# Mutating a nanobody against the serine-protein kinase RsbW

A methionine sits on a helix of the serine-protein kinase RsbW from Tissierellia, offering its flexible, greasy side chain to a nanobody. Leucines and an isoleucine extend this hydrophobic patch, and a nearby helical stretch carries several acidic residues.

The target sequence: MNDKIELKLPSKPEYISLIRLTASSIANNIDLNVDEIEDIKVCISEACINVLNFADTEEINVLFNLKEDGIYIEIKDVLEDIPEDVEHSKQGIMGLLIINSLMDSVEFKDSHIIMIKYI

The starting nanobody: QVQLQESGGGLVQPGGSLRLSCAASGSISSFIAMGWYRQAPGKQRELVAAILRNGSIYYADSVKGRFTISRDNAKNTVYLQMNSLKPEDTAVYYCTARDEIDLADYWGQGTQVTVSS

Backbone model:
Amino acid sequence: MNDKIELKLPSKPEYISLIRLTASSIANNIDLNVDEIEDIKVCISEACINVLNFADTEEINVLFNLKEDGIYIEIKDVLEDIPEDVEHSKQGIMGLLIINSLMDSVEFKDSHIIMIKYI
Amino acid sequence: QVQLQESGGGLVQPGGSLRLSCAASGSISSFIAMGWYRQAPGKQRELVAAILRNGSIYYADSVKGRFTISRDNAKNTVYLQMNSLKPEDTAVYYCTARDEIDLADYWGQGTQVTVSS
């Protein structure tokens, strides 16, 4: 299986819940347990909040790639190096810590975060 | 609505120890993360230590090996054991929690730690 689902939404807080619901729906169709699905939903939310707080963009872009070994989630415009002296820096630093702790693999490439949860 | 209350701060000599406690008014099992920030005079608030619901633990480089974070779910309390304290550890220490459901941050009022000879 190699299904790709792309979600483009306005960069506004009210759309994070839609992204979470979409992630839940997608993850329920693969062999993940409840805790793993909740971890994915939390991490997607934290990455999207990073975009809202730190990216100069009008869109949130999420790509779900369903592969045989897991779910690969790619989010555009996530800032890895958050300056300590900006608004929301504390929230952002904790958010990246949560993502790195809960996902099986995390990589930053070309201003995209790639998060993986293996089956 | 969750309330966080820190305790255990005080004045201590360099090399000494303190144990901070953060009691929550509700169950801490609903938080994705709990932790401690500190803010020294004229400095930015920095993350010191965090414990996630899955048991993962983070420490800032400046406190690794000296500080230990732990939690007691039965008492709804998170602890920060601070050993080998240095003058640069002087700060107001804030307990924080991130709720899993709404991803909201809750903060305590802070407790002062002063390390001075």

Every structure and binding outcome here is computed, and nothing has been measured. Residues are numbered sequentially along each chain, not by an antibody scheme.

That methionine is target M94, and in the starting model the binder's L47 and A50 rest against it. Binder I32 and A33 in CDR1 and L52 in CDR2 gather around target I98, while CDR3 reaches target E46 and its neighbors. Each variant is made from the best design so far, called the baseline, and compared with it.

## F31→Y

Here F31→Y keeps predicted binding about steady. The mutation adds a hydroxyl to a CDR1 ring, but neither ring makes lasting contact with the target, so the new group has no evident partner. The baseline keeps F31.

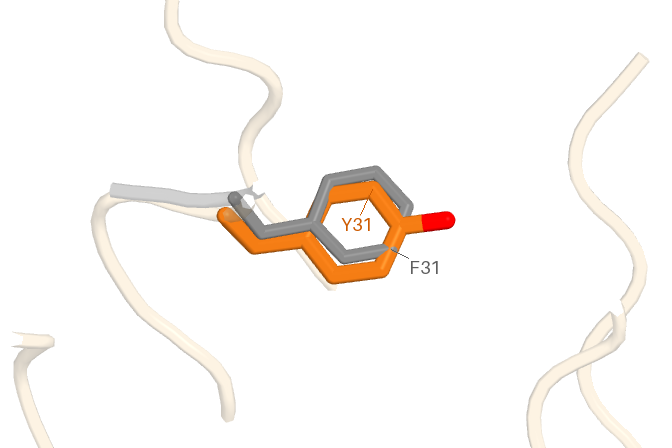
F31→Y, with the old side chain in gray and the new in orange; target residues, blue in close-ups, are too distant to appear here. The close-ups each come from a single predicted structure, whose polar contacts are dashed; the text counts only contacts that most of the models share.

## R98→S

Taken alone, the R98→S variant is predicted to bind far less tightly than the baseline. Binder R98, in CDR3, forms a salt bridge with target E46, hydrogen-bonds to the backbone of Q91, and lies against Q91, M94 and I98. Serine has neither the charge nor the reach for these jobs, which may be why the model cannot place this variant reliably. R98 stays.

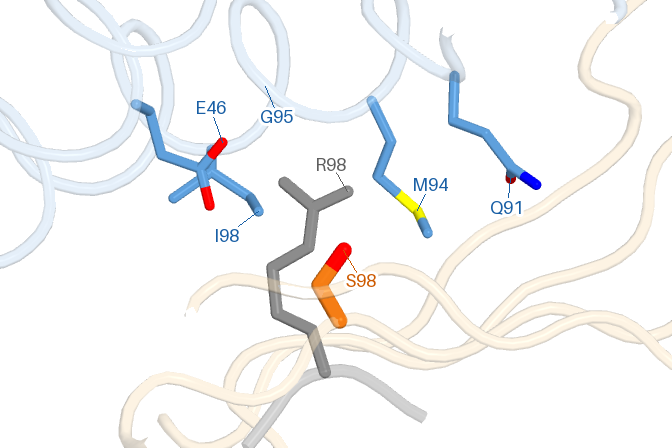
R98→S beside target E46, Q91, M94 and I98.

## R98→Y

For predicted binding, R98→Y is strongly detrimental. Tyrosine offers bulk and a hydroxyl, yet no dependable bound arrangement emerges. Size alone apparently cannot replace a flexible chain that ends in a positive charge beside target E46. The baseline is unchanged.

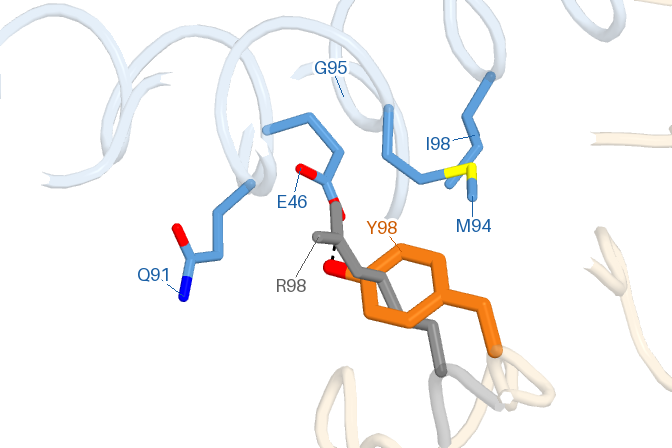
R98→Y beside target E46, Q91, M94 and I98.

## E100→D + D102→L

The computed verdict on E100→D + D102→L is little change. Binder E100, in CDR3, sits close to target E38, another negative charge. The shorter aspartate gains a salt bridge with target R20 but remains near E38, so the repulsion probably persists. Binder position 102 has no stable contact as either residue. Neither mutation is kept.

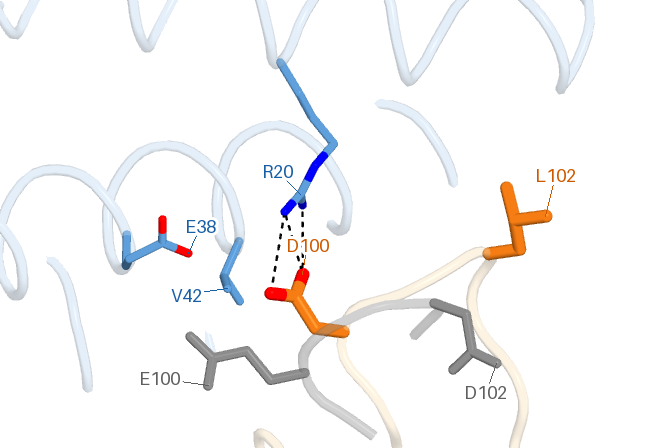
E100→D + D102→L with target R20, E38 and V42.

## Y58→H + R98→N

Given Y58→H + R98→N, the nanobody is expected to bind worse. In the baseline, Y58 in CDR2 leans on target L97 and R98 pairs with target E46. The variant's placement is too uncertain to assign new contacts. Losing the arginine is a plausible cause, given the earlier results, though H58 may contribute. Both mutations are dropped.

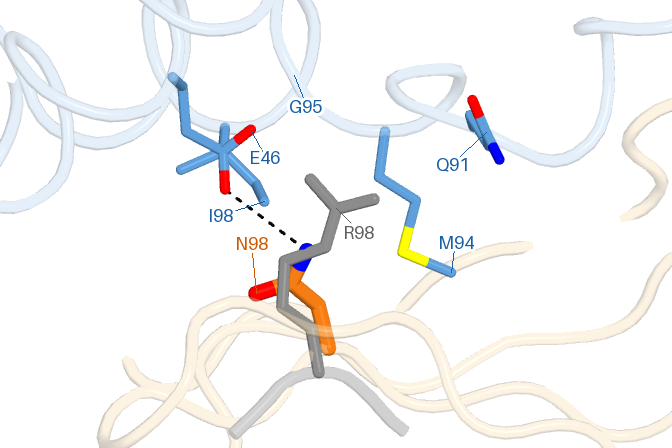
R98→N with target E46, Q91, M94 and I98.

## N54→H + S56→L + Y58→V

If N54→H + S56→L + Y58→V is tested, the prediction is a result about level with the baseline. All three lie in CDR2. H54 trades contact with target L102 for contact with D35 and a hydrogen bond to D39. L56 settles against target S101, which serine only grazed, and V58 still reaches target L97.

Elsewhere, binder Y37 and T96 gain target M94 and binder R53 gains L102, while binder Y37 and R45 let go of target K90. Gains and losses may cancel, and the baseline stands.

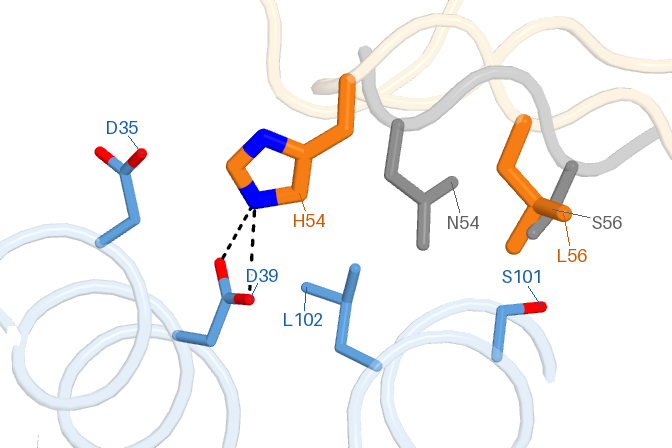
N54→H + S56→L with target D35, D39, S101 and L102.

## L52→F + G55→R

Here L52→F + G55→R raises predicted binding. Leucine at this CDR2 position touches target I98 and S101. Phenylalanine keeps both and adds L97, its broad ring covering more of the hydrophobic helix face. Binder position 55 has no lasting contact before or after, and binder Y37 loses its hydrogen bond to the backbone of target K90.

The contacts point toward F52, but the pair arrives together, so neither can claim the gain alone. Both enter the baseline.

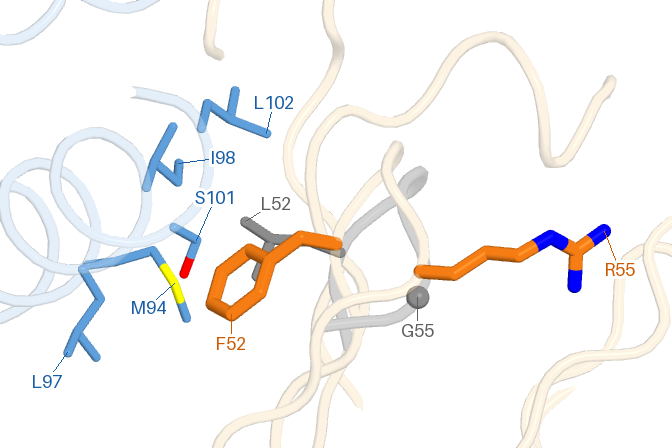
L52→F + G55→R with target M94, L97, I98, S101 and L102.

## F52→N

On its own, F52→N is predicted to loosen binding greatly. A small polar amide replaces the ring that covers target L97, I98 and S101, and the model no longer finds a trustworthy complex. This patch seems to need a sizable nonpolar partner. F52 stays.

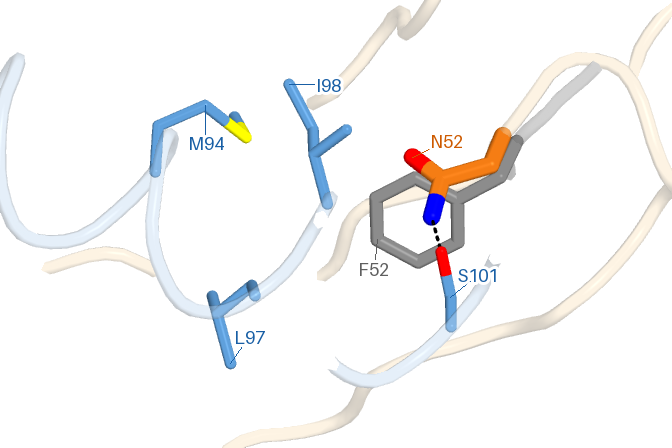
F52→N facing target M94, L97, I98 and S101.

## L103→H

For modelled binding, L103→H is beneficial. In the baseline, this CDR3 leucine contacts target S45 and E46. Histidine keeps those, adds V42 and I49, and hydrogen-bonds to E46. A ring that can both pack and donate a hydrogen bond plausibly suits this partly greasy, partly acidic surface. Although binder I32 loses touch with target L102, H103 joins the baseline.

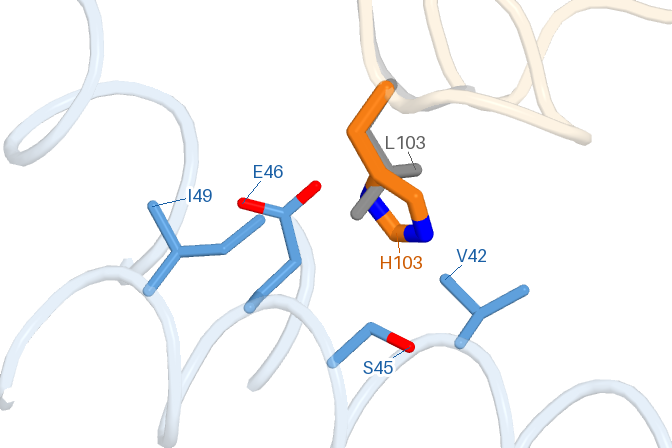
L103→H against target V42, S45, E46 and I49.

## N54→M + R98→Y + D105→N

The computed verdict on N54→M + R98→Y + D105→N is a large loss. Y98 preserves the arginine's packing and hydrogen-bonds to target E46, but the salt bridge and the bond to the Q91 backbone disappear. M54 gives up the asparagine's hydrogen bond to the backbone of target S101 and its contact with L102. Binder A33 and Y37 also slip off target I98 and K90, respectively.

In CDR3, D105 only brushes target Q91, whereas N105 hydrogen-bonds to the K90 backbone, and binder E100 no longer sits near target E38. These gains apparently cannot cover the losses, and nothing is kept.

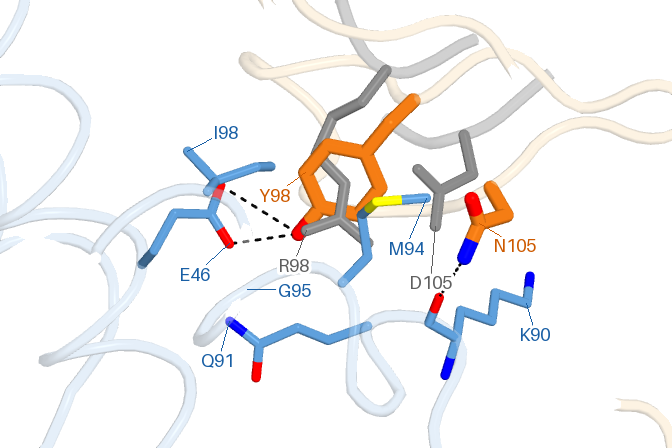
R98→Y + D105→N with target E46, K90, Q91, M94 and I98.

## S56→D + Y58→R + D105→S

With S56→D + Y58→R + D105→S, the nanobody is expected to bind less well. D56 still only skims target S101, R58 still meets L97, and S105 gains a backbone hydrogen bond with Q91.

Contacts shift elsewhere: binder L47 loses target M94 as A33 gains it, binder Y37 moves from target K90 to I93, and binder R98 stops packing against target Q91. New charges beside a hydrophobic patch may be costly, but the contacts give no clear cause. The baseline holds.

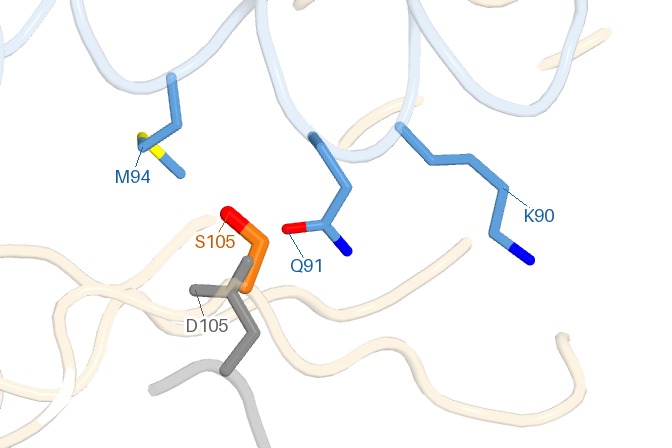
D105→S near target K90, Q91 and M94.

## S56→L + E100→W

Put to a test, S56→L + E100→W is predicted to fall far behind the baseline. L56 makes fuller contact with target S101, while W100 removes the like-charge pairing with target E38 and lies against E38 and V42. These contacts look helpful and do not explain the result. Tryptophan may be too bulky here, but its effect is not isolated. Both mutations are discarded.

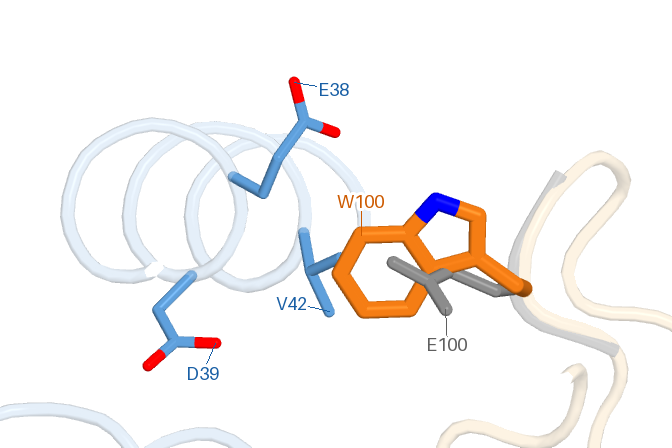
E100→W beside target E38, D39 and V42.

## A33→G + F52→W + S56→Y

Here A33→G + F52→W + S56→Y sharply lowers predicted binding. W52 adds target M94 to the ring's contacts, Y56 reaches target S101 and L102 and hydrogen-bonds to D39, and binder R53 gains a salt bridge with target D35.

However, both G33 and its neighbor I32 lose target I98. Binder N54 loses its bond to the S101 backbone, and Y37 leaves target K90. Larger CDR2 rings and a missing methyl group may together unseat CDR1. None of these mutations is carried forward.

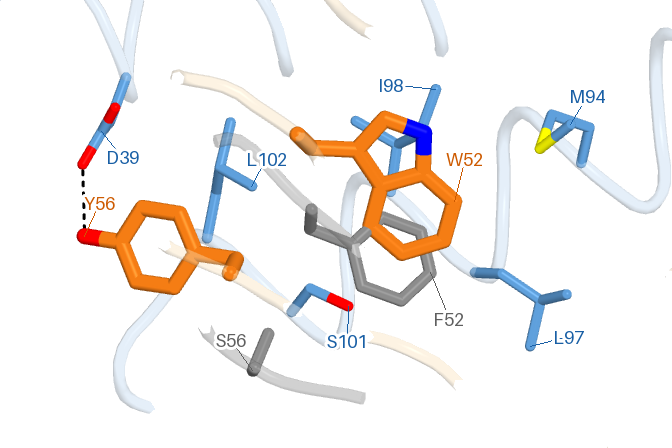
F52→W + S56→Y with target D39, M94, L97, I98, S101 and L102.

## A33→S + F52→L

The A33→S + F52→L variant is predicted to bind much less tightly than the baseline. Alanine rests on target I98, whereas the polar serine only grazes M94 and I98. L52 reaches the same target residues as phenylalanine (L97, I98 and S101) with a smaller surface. Both mutations plausibly thin the nonpolar cover over I98. A33 and F52 remain.

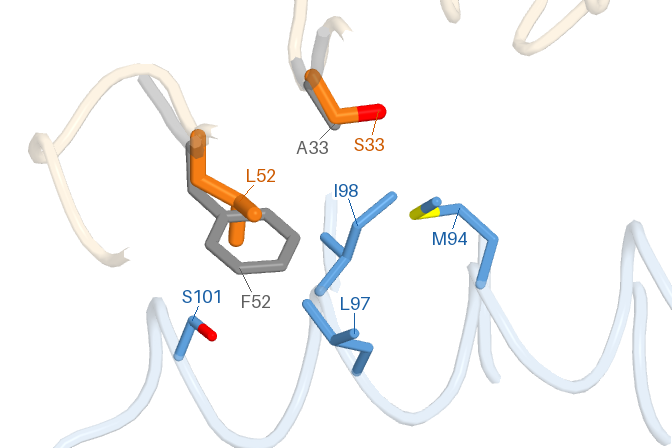
A33→S + F52→L with target M94, L97, I98 and S101.

## R98→Y + H103→D

For predicted binding, R98→Y + H103→D is detrimental. In the baseline, both binder residues engage target E46. Now Y98 touches only target I98, and D103 has no lasting contact, perhaps because E46 repels its negative charge. Binder F52 gains target M94 and I32 regains L102, while binder A33 loses I98. The baseline keeps R98 and H103.

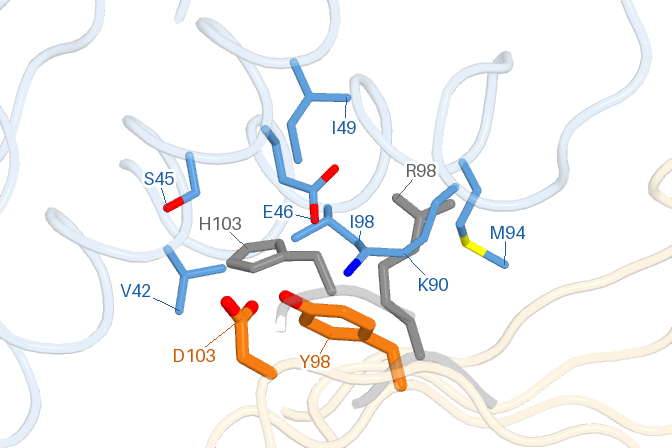
R98→Y + H103→D with target V42, S45, E46, I49, M94 and I98.

## F31→Y + A33→V + E100→H

The computed verdict on F31→Y + A33→V + E100→H is an improvement. V33 keeps alanine's contact with target I98 and extends its branched side chain to M94. H100 only brushes target R20, E38 and V42, but removes a negative charge beside E38. Y31 again makes no lasting contact.

Binder Y37 also gains target M94, and binder R53 forms a salt bridge with target D35 and touches E38. Fuller packing and less repulsion are both plausible causes, though this variant cannot separate them. All three mutations are kept.

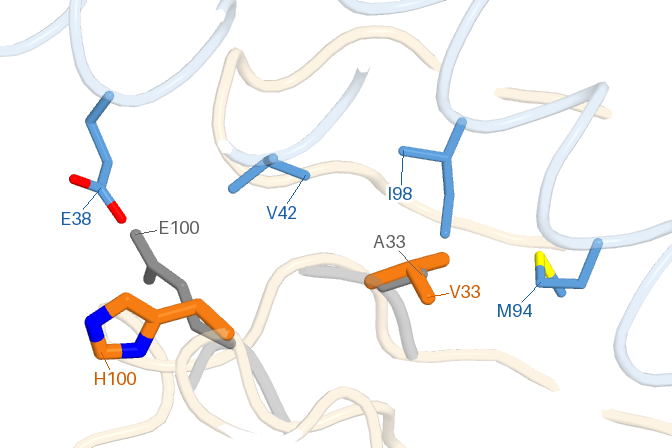
A33→V + E100→H with target E38, V42, M94 and I98.

## What RsbW wants from a binder

The best design carries F31→Y + A33→V + L52→F + G55→R + E100→H + L103→H. It is predicted to bind far better than the starting nanobody, with a confidently modelled interface.

Its sequence: QVQLQESGGGLVQPGGSLRLSCAASGSISSYIVMGWYRQAPGKQRELVAAIFRNRSIYYADSVKGRFTISRDNAKNTVYLQMNSLKPEDTAVYYCTARDHIDHADYWGQGTQVTVSS

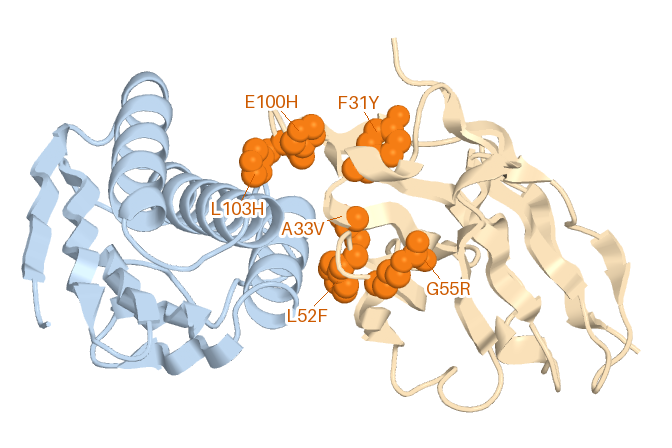
The whole final complex, with the target in pale blue, the binder in pale orange and the side chains that differ from the start as orange spheres.

The predictions favor nonpolar cover over target M94, L97 and I98. Valine at binder position 33 and phenylalanine at 52 supply it, supported by I32, Y37, L47 and Y58. They also favor polar partners for target E46: arginine at binder position 98 for its salt bridge and long reach, and histidine at 103 for packing and a hydrogen bond. Near target D35, E38 and D39, the favored design offers a positive R53 and no acid at position 100, while binder N54 holds the backbone of target S101.

The predictions disfavor every variant that replaces binder R98, as well as asparagine at 52. Glycine or serine at 33, tryptophan at 52 or 100, and aspartate at 103 also look best avoided, though each appears only alongside other mutations. Above all, the models favor keeping the hold on target E46 and I98 intact over adding contacts around it.